The starting design is a 73-residue minibinder with three helices, set against a recombinase family protein from Pseudonocardiaceae.

Target sequence: MSNNYAPQSDPAPHTSRTRVAVYLAGTGITTAIRACLSAHPTWRQIKRTYRDPQPGPLATRPELRRALSDARAGEFDLLLVHSASQVSRNLNELSEILTELDDAGVAFRLATESHFDATSITGLMVTRLMAAFAQYEQEHREQVRRERARRAVR

Starting design: MSEEERRRRRITPEEEADIERLGRGLPGLSFDENLERVIDFLISKGLTPEEIRDNVPLFKILYKIREEERRRQ

Folding the sequences together gives this model.
């Protein structure tokens, strides 16, 4: 069957299907994932789905760690998750995970934000910048707290 | 740009230093000021207006994650 819908005389050849792996942390988040998969007919979901019981530090998420290992092994081309916080609530950790996926040649997509690949060079730059911002903001806030504590002591 | 070319394009040491320098200057600024500085940075790296516009939703997502981190710390 052909997906040719253009009026051109030369139909475009079908591209190879993108092998998509889904990662889930918790329950109740599959509707957006299914909708996203349906919107991309050139994607083929692999049989393995990676599911951890809840979000948390990477050390407590063996299925996410397995997904990263399988990505390095070339088992899939794209990791699809519901939202960025499903992967990490820590910007440094998120930046590291996205870098690992990029190193493996694996795209990263969010089911709730339809149009960008967070592992593009631009997405990696923005993510790294926000991780740096978060680190320096935390250091700045700690310095302010220490200075206020010093002033409060007579 | 092909998938292989995108996979092989890495953030350079000069870009990493610029990222660190910009990140040091963002604390204390408003959301809009932060966004303006990020956009200026991307322009300086030669990105087209379309590429930059496509990354604004990512910036908003990441900024929200930072706000949530801050509330937990």
């Amino acid at each position: 069957m052909s997906n040719n819908y253009a009026p051109q005389s030369d139909p475009a050849p079908h591209t190879s299907r993108t092998r998509v792996a889904v990662y889930l942390a918790g329950t109740g988040i599959t509707t957006a994932i299914r909708a996203c998969l349906s919107a991309h007919p050139t994607w083929r979901q692999i049989k393995r789905t990676y599911r951890d019981p809840q979000p948390g530090p990477l050390a407590t998420r063996p299925e996410l760690r397995r997904a990263l290992s399988d990505a390095r092994a070339g088992e899939f081309d794209l990791l699809l998750v519901h939202s960025a916080s499903q992967v990490s609530r820590n910007l440094n950790e998120l930046s590291e995970i996205l870098t690992e996926l990029d190193d493996a040649g694996v795209a990263f997509r969010l089911a709730t934000e339809s149009h960008f690949d967070a592992t593009s060079i631009t997405g990696l730059m923005v993510t790294r910048l926000m991780a740096a911002f978060a680190q320096y903001e935390q250091e700045h806030r700690e310095q302010v707290r220490r200075e206020r504590a010093r002033r409060a002591v007579r | 740009m092909s998938e292989e070319e995108r996979r092989r394009r890495r953030i350079t040491p000069e870009e990493e230093a610029d990222i660190e320098r910009l990140g040091r200057g963002l604390p204390g600024l408003s959301f809009d000021e932060n966004l303006e500085r990020v956009i200026d940075f991307l322009i300086s790296k030669g990105l087209t207006p379309e590429e930059i516009r496509d990354n604004v939703p990512l910036f908003k997502i990441l900024y929200k994650i930072r706000e949530e981190e801050r509330r937990r710390q």

Structures and outcomes here are computed rather than measured, so every verdict on binding is a prediction from a modelled interface. Residues numbered up to 73 are the binder's, and higher numbers are the target's.

The binder lies mainly along the target helix running from I121 to R145. Binder helices 1 and 2 cover M125 and L129, while helix 3 runs from F116 past V126 and M130 to L91. Salt bridges border this nonpolar patch, joining binder R10 to D103, E16 and E20 to R128, and R66 and R70 to E137. Each variant is made from the running best and compared with it, beginning with this design.

What happens with R66F and E69Q, both in helix 3?

Result: Predicted binding is about unchanged, and the starting design stays. F66 gives up the salt bridge to target E137 but spreads its ring over M130, F133 and A134, so new packing may offset the lost charge pair. Q69 keeps the glutamate's hydrogen bond to the L91 backbone.

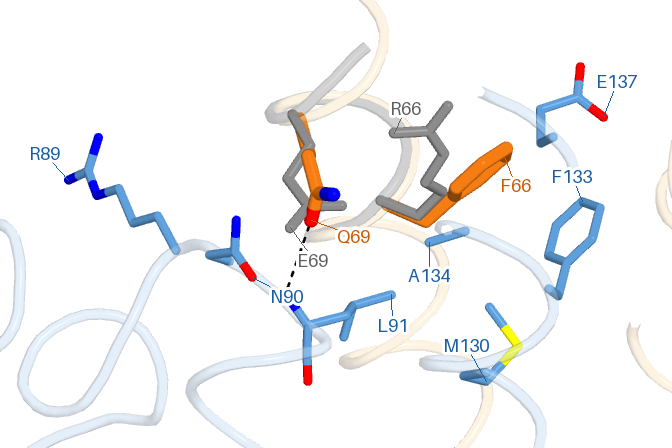
R66F and E69Q near target N90, L91, F133 and E137, with old side chains gray, new ones orange and target residues blue. Only one of the repeated predictions is pictured each time, with dashes for its possible hydrogen bonds; the text follows the consensus of the predictions, so the two can differ.

How do F59L and Y63N in helix 3 fare?

Result: The calculation strongly disfavors them. Both aromatic rings rested on target M130, and Y63 also reached F133. Neither smaller replacement holds a steady contact and the binder shifts, suggesting that this patch needs nonpolar bulk.

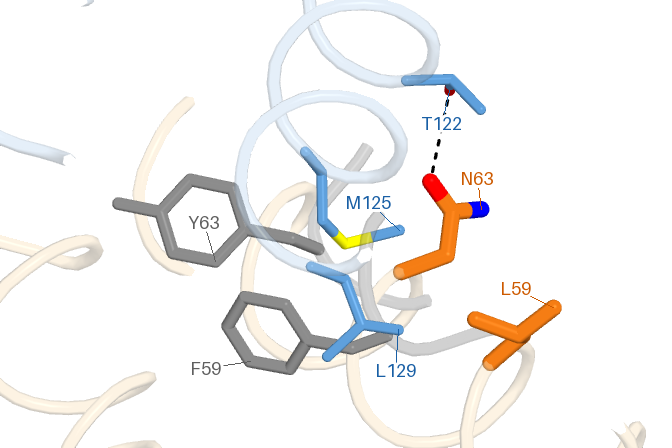
F59L and Y63N near target T122, M125 and L129, with the old binder laid onto the new pose.

What about R9Y in the opening loop with E16I in helix 1?

Result: This variant is a much poorer predicted binder. R9 lay against target I121 and E16 formed a salt bridge with R128. Both replacements only graze those partners, so two contacts appear to be lost without compensation.

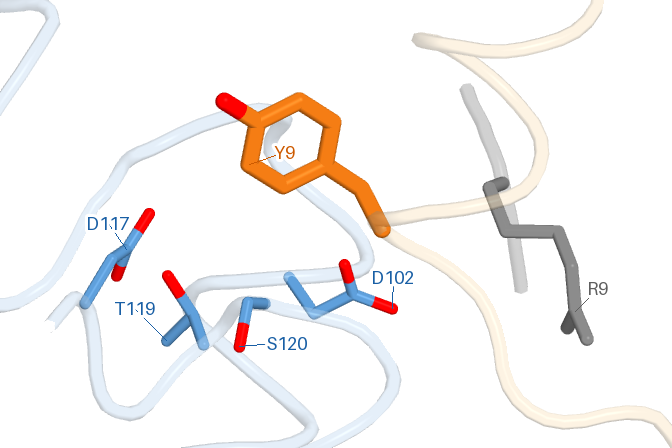
R9Y near target D102, D117 and S120, with the old binder laid onto the new pose.

What follows from G23I in helix 1 and R66D in helix 3?

Result: The pair is predicted to be very harmful, and no reliable binding arrangement emerges. G23 sits close to target L129, A132, F133 and Y136, where isoleucine may not fit. Aspartate at 66 would put a negative charge beside E137. Either could be responsible.

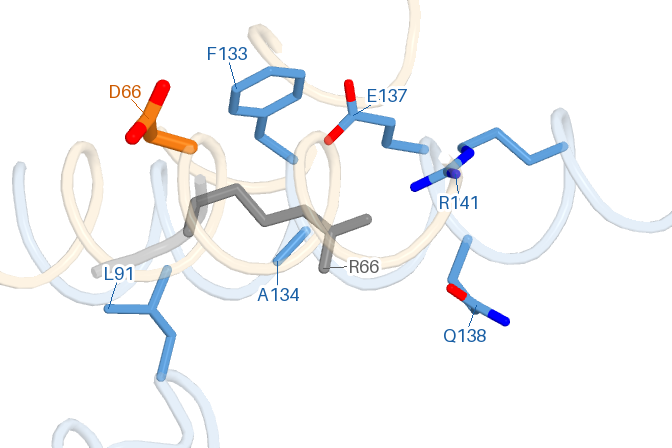
R66D near target L91, F133 and E137, with the variant laid onto the earlier design's pose.

How does helix 3 take L62I with E69Q?

Result: The combination is computed to be highly unfavorable. L62 fits among target L91, V126, T127 and M130, whereas isoleucine, which branches nearer the backbone, misses V126 and T127. Q69 keeps its hydrogen bond to L91 but leaves N90. Since E69Q was tolerated alongside R66F, the shape change at 62 is the likelier cause.

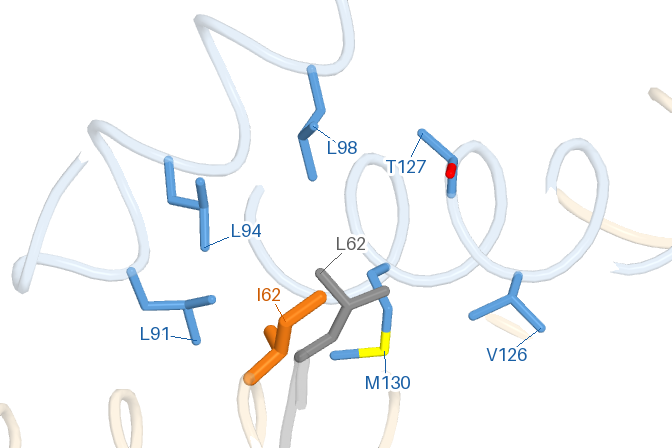
L62I among target L91, V126, T127 and M130.

What comes of E16L in helix 1 and P27I in the loop after it?

Result: They are predicted to boost binding, and both carry forward into a new running best. L16 trades the salt bridge for packing against target R128, whose long side chain offers a nonpolar flank. I27 keeps proline's contacts with F133, Y136 and E137 and extends to H140. Broader nonpolar coverage may explain the gain, though the two shares cannot be separated.

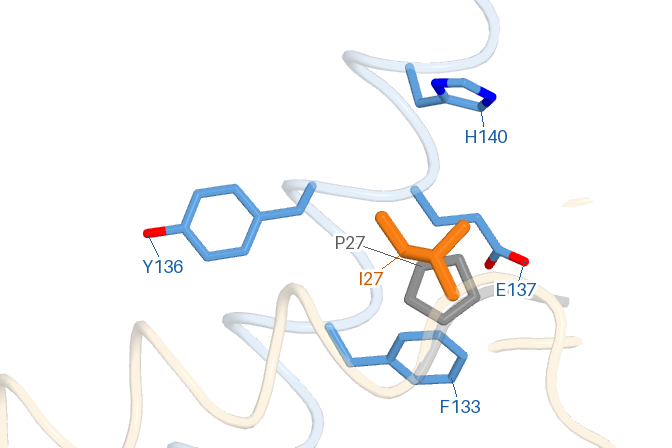
P27I beside target F133, Y136, E137 and H140.

What do E69Q and Q73N do at the binder's C-terminal end?

Result: The calculation favors this variant, which becomes the running best with both replacements kept. Q69 retains the hydrogen bond to the backbone of target L91 but loses N90, and the shorter N73 gives up hydrogen bonds to Q138 and R141. These losses do not explain the gain. Neighbors may contribute, as binder R66 gains packing on L91 and R70 a backbone hydrogen bond with R141.

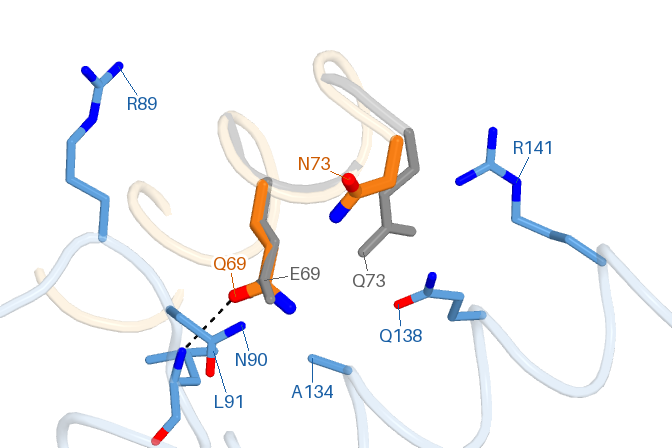
E69Q and Q73N near target N90, L91, Q138 and R141.

How do R10Q in the opening loop and R66V in helix 3 compare?

Result: They are predicted to diminish binding sharply. Q10 loses the salt bridge to target D103. V66 still touches F133 and A134 but reaches neither L91 nor E137. Removing two charge pairs at once is a plausible cause.

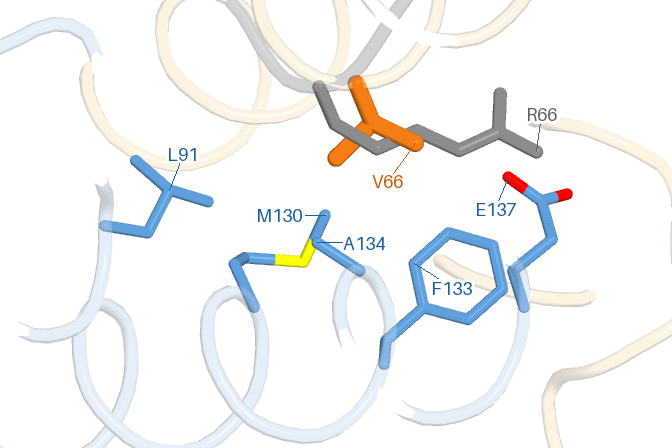
R66V near target L91, F133, A134 and E137.

What is the effect of L42H in helix 2 with E51D in helix 3?

Result: The variant is a poorer predicted binder. L42 sat against target M125 and V126, which the more polar histidine only brushes. D51 makes closer contact with T122, apparently too little to make up for it.

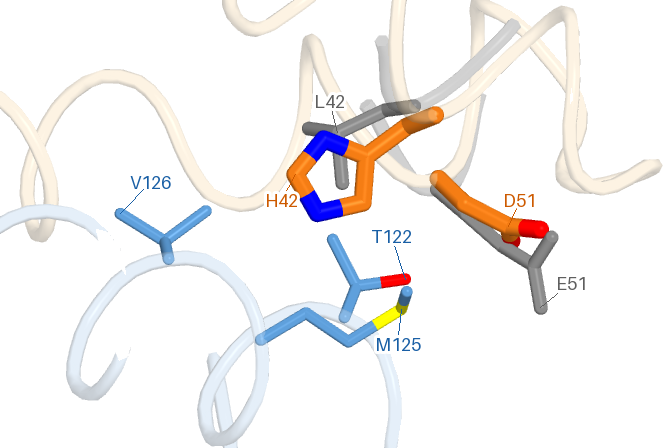
L42H and E51D beside target T122, M125 and V126.

What about R8V in the opening loop and L58V in helix 3?

Result: The calculation disfavors them by a wide margin. V8 drops the salt bridge that R8 makes with target D102 in the running best. L58 reached F116, A118 and G123, while the shorter valine keeps only F116, probably leaving that hollow underfilled.

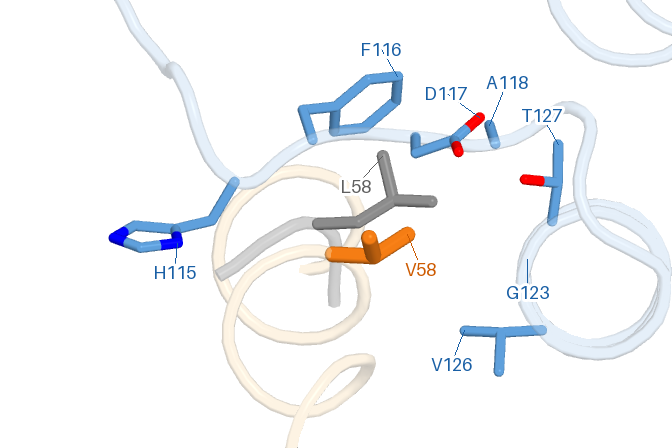
L58V near target F116, A118 and G123.

How does the design respond to R10I and R66N?

Result: Predicted binding falls steeply. I10 cannot pair with target D103. N66 still touches L91 and A134, but leaves F133 and meets E137 with a neutral hydrogen bond, which may be a weak substitute for the salt bridge.

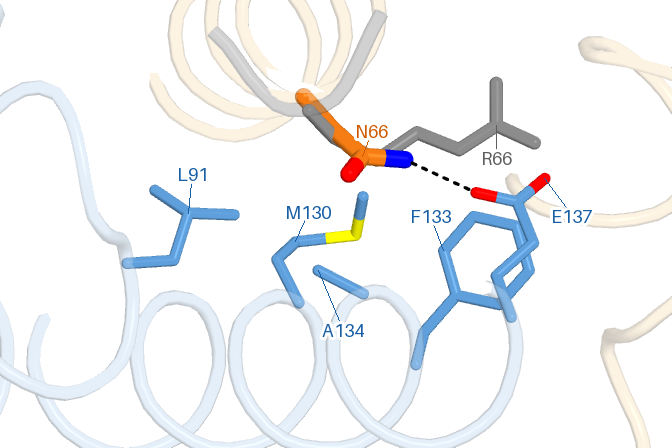
R66N near target L91, F133, A134 and E137.

What do tyrosines do in R10Y and F59Y?

Result: Together they are computed to be strongly unfavorable. Y59 keeps phenylalanine's contacts with target V126 and M130, though its hydroxyl may be awkward on this nonpolar surface. The clearer loss is at position 10, where the salt bridge to D103 again disappears.

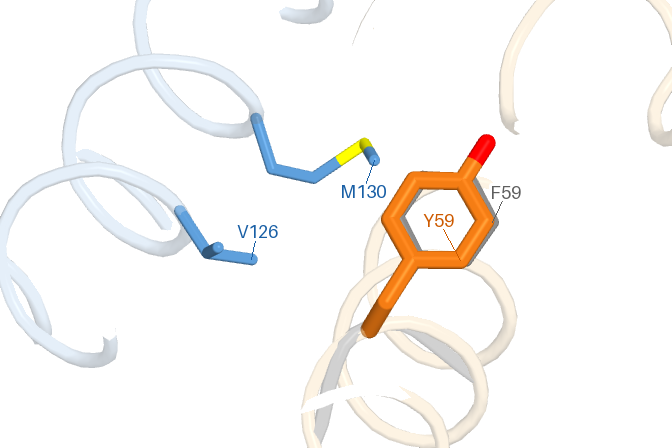
F59Y against target V126 and M130.

How do N34D and F41Y in helix 2 turn out?

Result: This is a far poorer predicted binder. N34 lay against target F133, while the charged aspartate finds no stable partner. F41 touched L129, but Y41 merely skims M125. Added polarity seems to suit this nonpolar face badly.

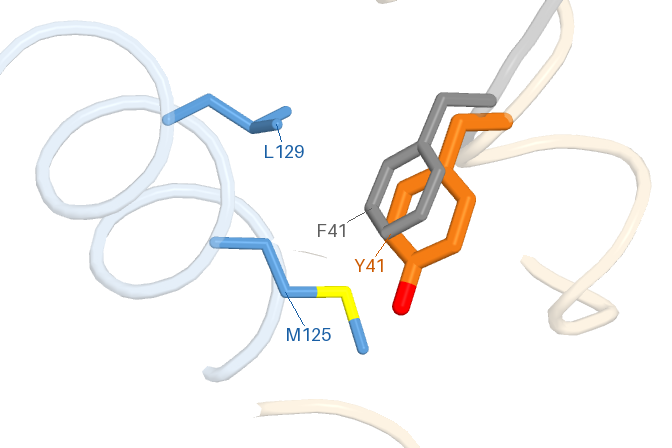
F41Y near target M125 and L129.

What happens with L58Q and R70H in helix 3?

Result: They are predicted to be very harmful. Q58 gains hydrogen bonds to target T127 and the G123 backbone but loses A118. H70 forfeits both the salt bridge to E137 and the contacts with R141. The new hydrogen bonds apparently cannot repay those losses and the cost of burying an amide.

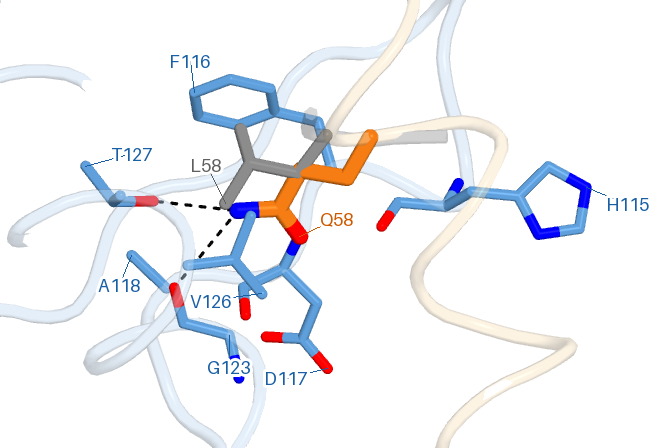
L58Q near target F116, A118, G123 and T127.

What follows from F41M in helix 2 and R66E in helix 3?

Result: The calculation heavily disfavors the pair. M41 preserves the contact with target L129. E66 loses L91 and replaces the salt bridge to E137 with a like charge, making it the likelier source of the drop.

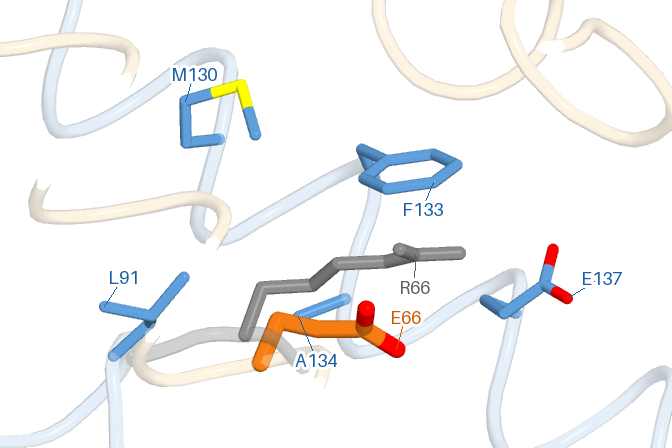
R66E near target L91, F133, A134 and E137.

How does N34D fare alongside L62F in helix 3?

Result: The variant is computed to be highly unfavorable, with no trustworthy placement on the target. A phenyl ring may be too large for leucine's space among target L91, V126, T127 and M130. However, D34 puts a charge where asparagine met F133 and has already appeared in a poor variant, so the cause is uncertain.

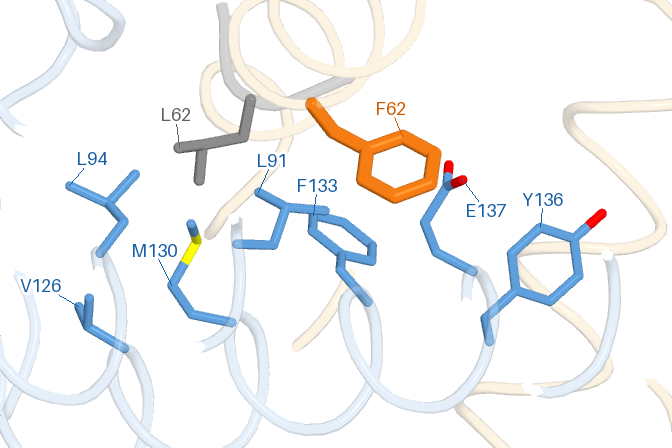
L62F near target L91, V126, M130 and F133.

What do phenylalanines do in L26F, in helix 1, and R66F?

Result: They are predicted to diminish binding greatly. F26 adds target L129 to its contact with F133, and F66 adds M130 while losing L91 and the E137 salt bridge. Binder I27 comes away from F133 and E137, and V38 from L129. Since R66F was about neutral with E69Q in the starting design, crowding from F26, or between the new rings and I27, may be responsible.

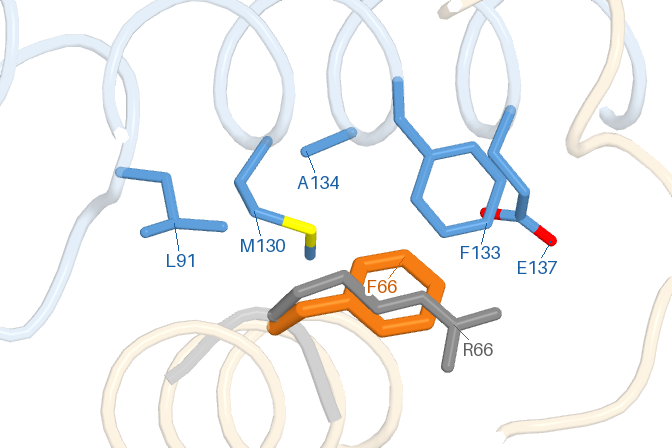
R66F near target L91, M130, F133 and E137.

The best design overall carries E16L, P27I, E69Q and Q73N. It is a much better predicted binder than the start, and its interface is modelled with confidence.

Final design: MSEEERRRRRITPEELADIERLGRGLIGLSFDENLERVIDFLISKGLTPEEIRDNVPLFKILYKIREEQRRRN

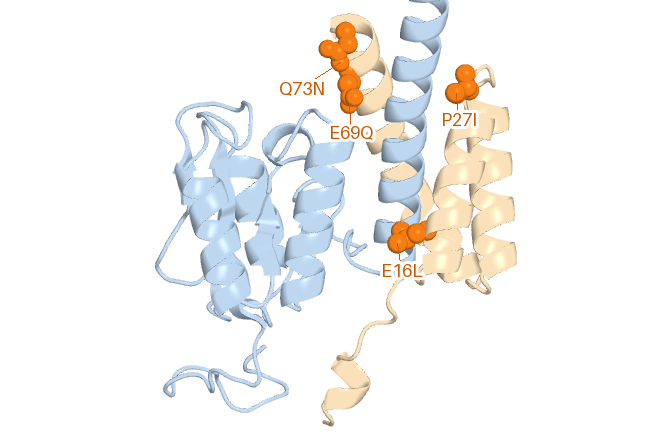
The whole final complex, with the target pale blue, the binder pale orange and side chains that differ from the start as orange spheres.

Because every variant pairs two replacements, preferences at single positions are inferences. The predictions favor a closely fitted nonpolar center: leucine at binder 58 against target F116, A118 and G123, leucine at 62 between L91 and V126, aromatic rings at 59 and 63 over M130, and F41 and L42 on L129, M125 and V126. Toward the edge, they favor L16 along R128 together with I27 reaching H140, and Q69 hydrogen-bonding to the L91 backbone together with N73.

Around that center, the predictions favor arginines facing the target's acids, with binder R8 at D102, R10 at D103, and R66 and R70 at E137, although phenylalanine at 66 is tolerated in one setting. They argue against acidic residues at 34 or 66, added polarity at 41, 42, 58 or 59, smaller side chains in the center, reshaping L62, and extra bulk at 23 or 26.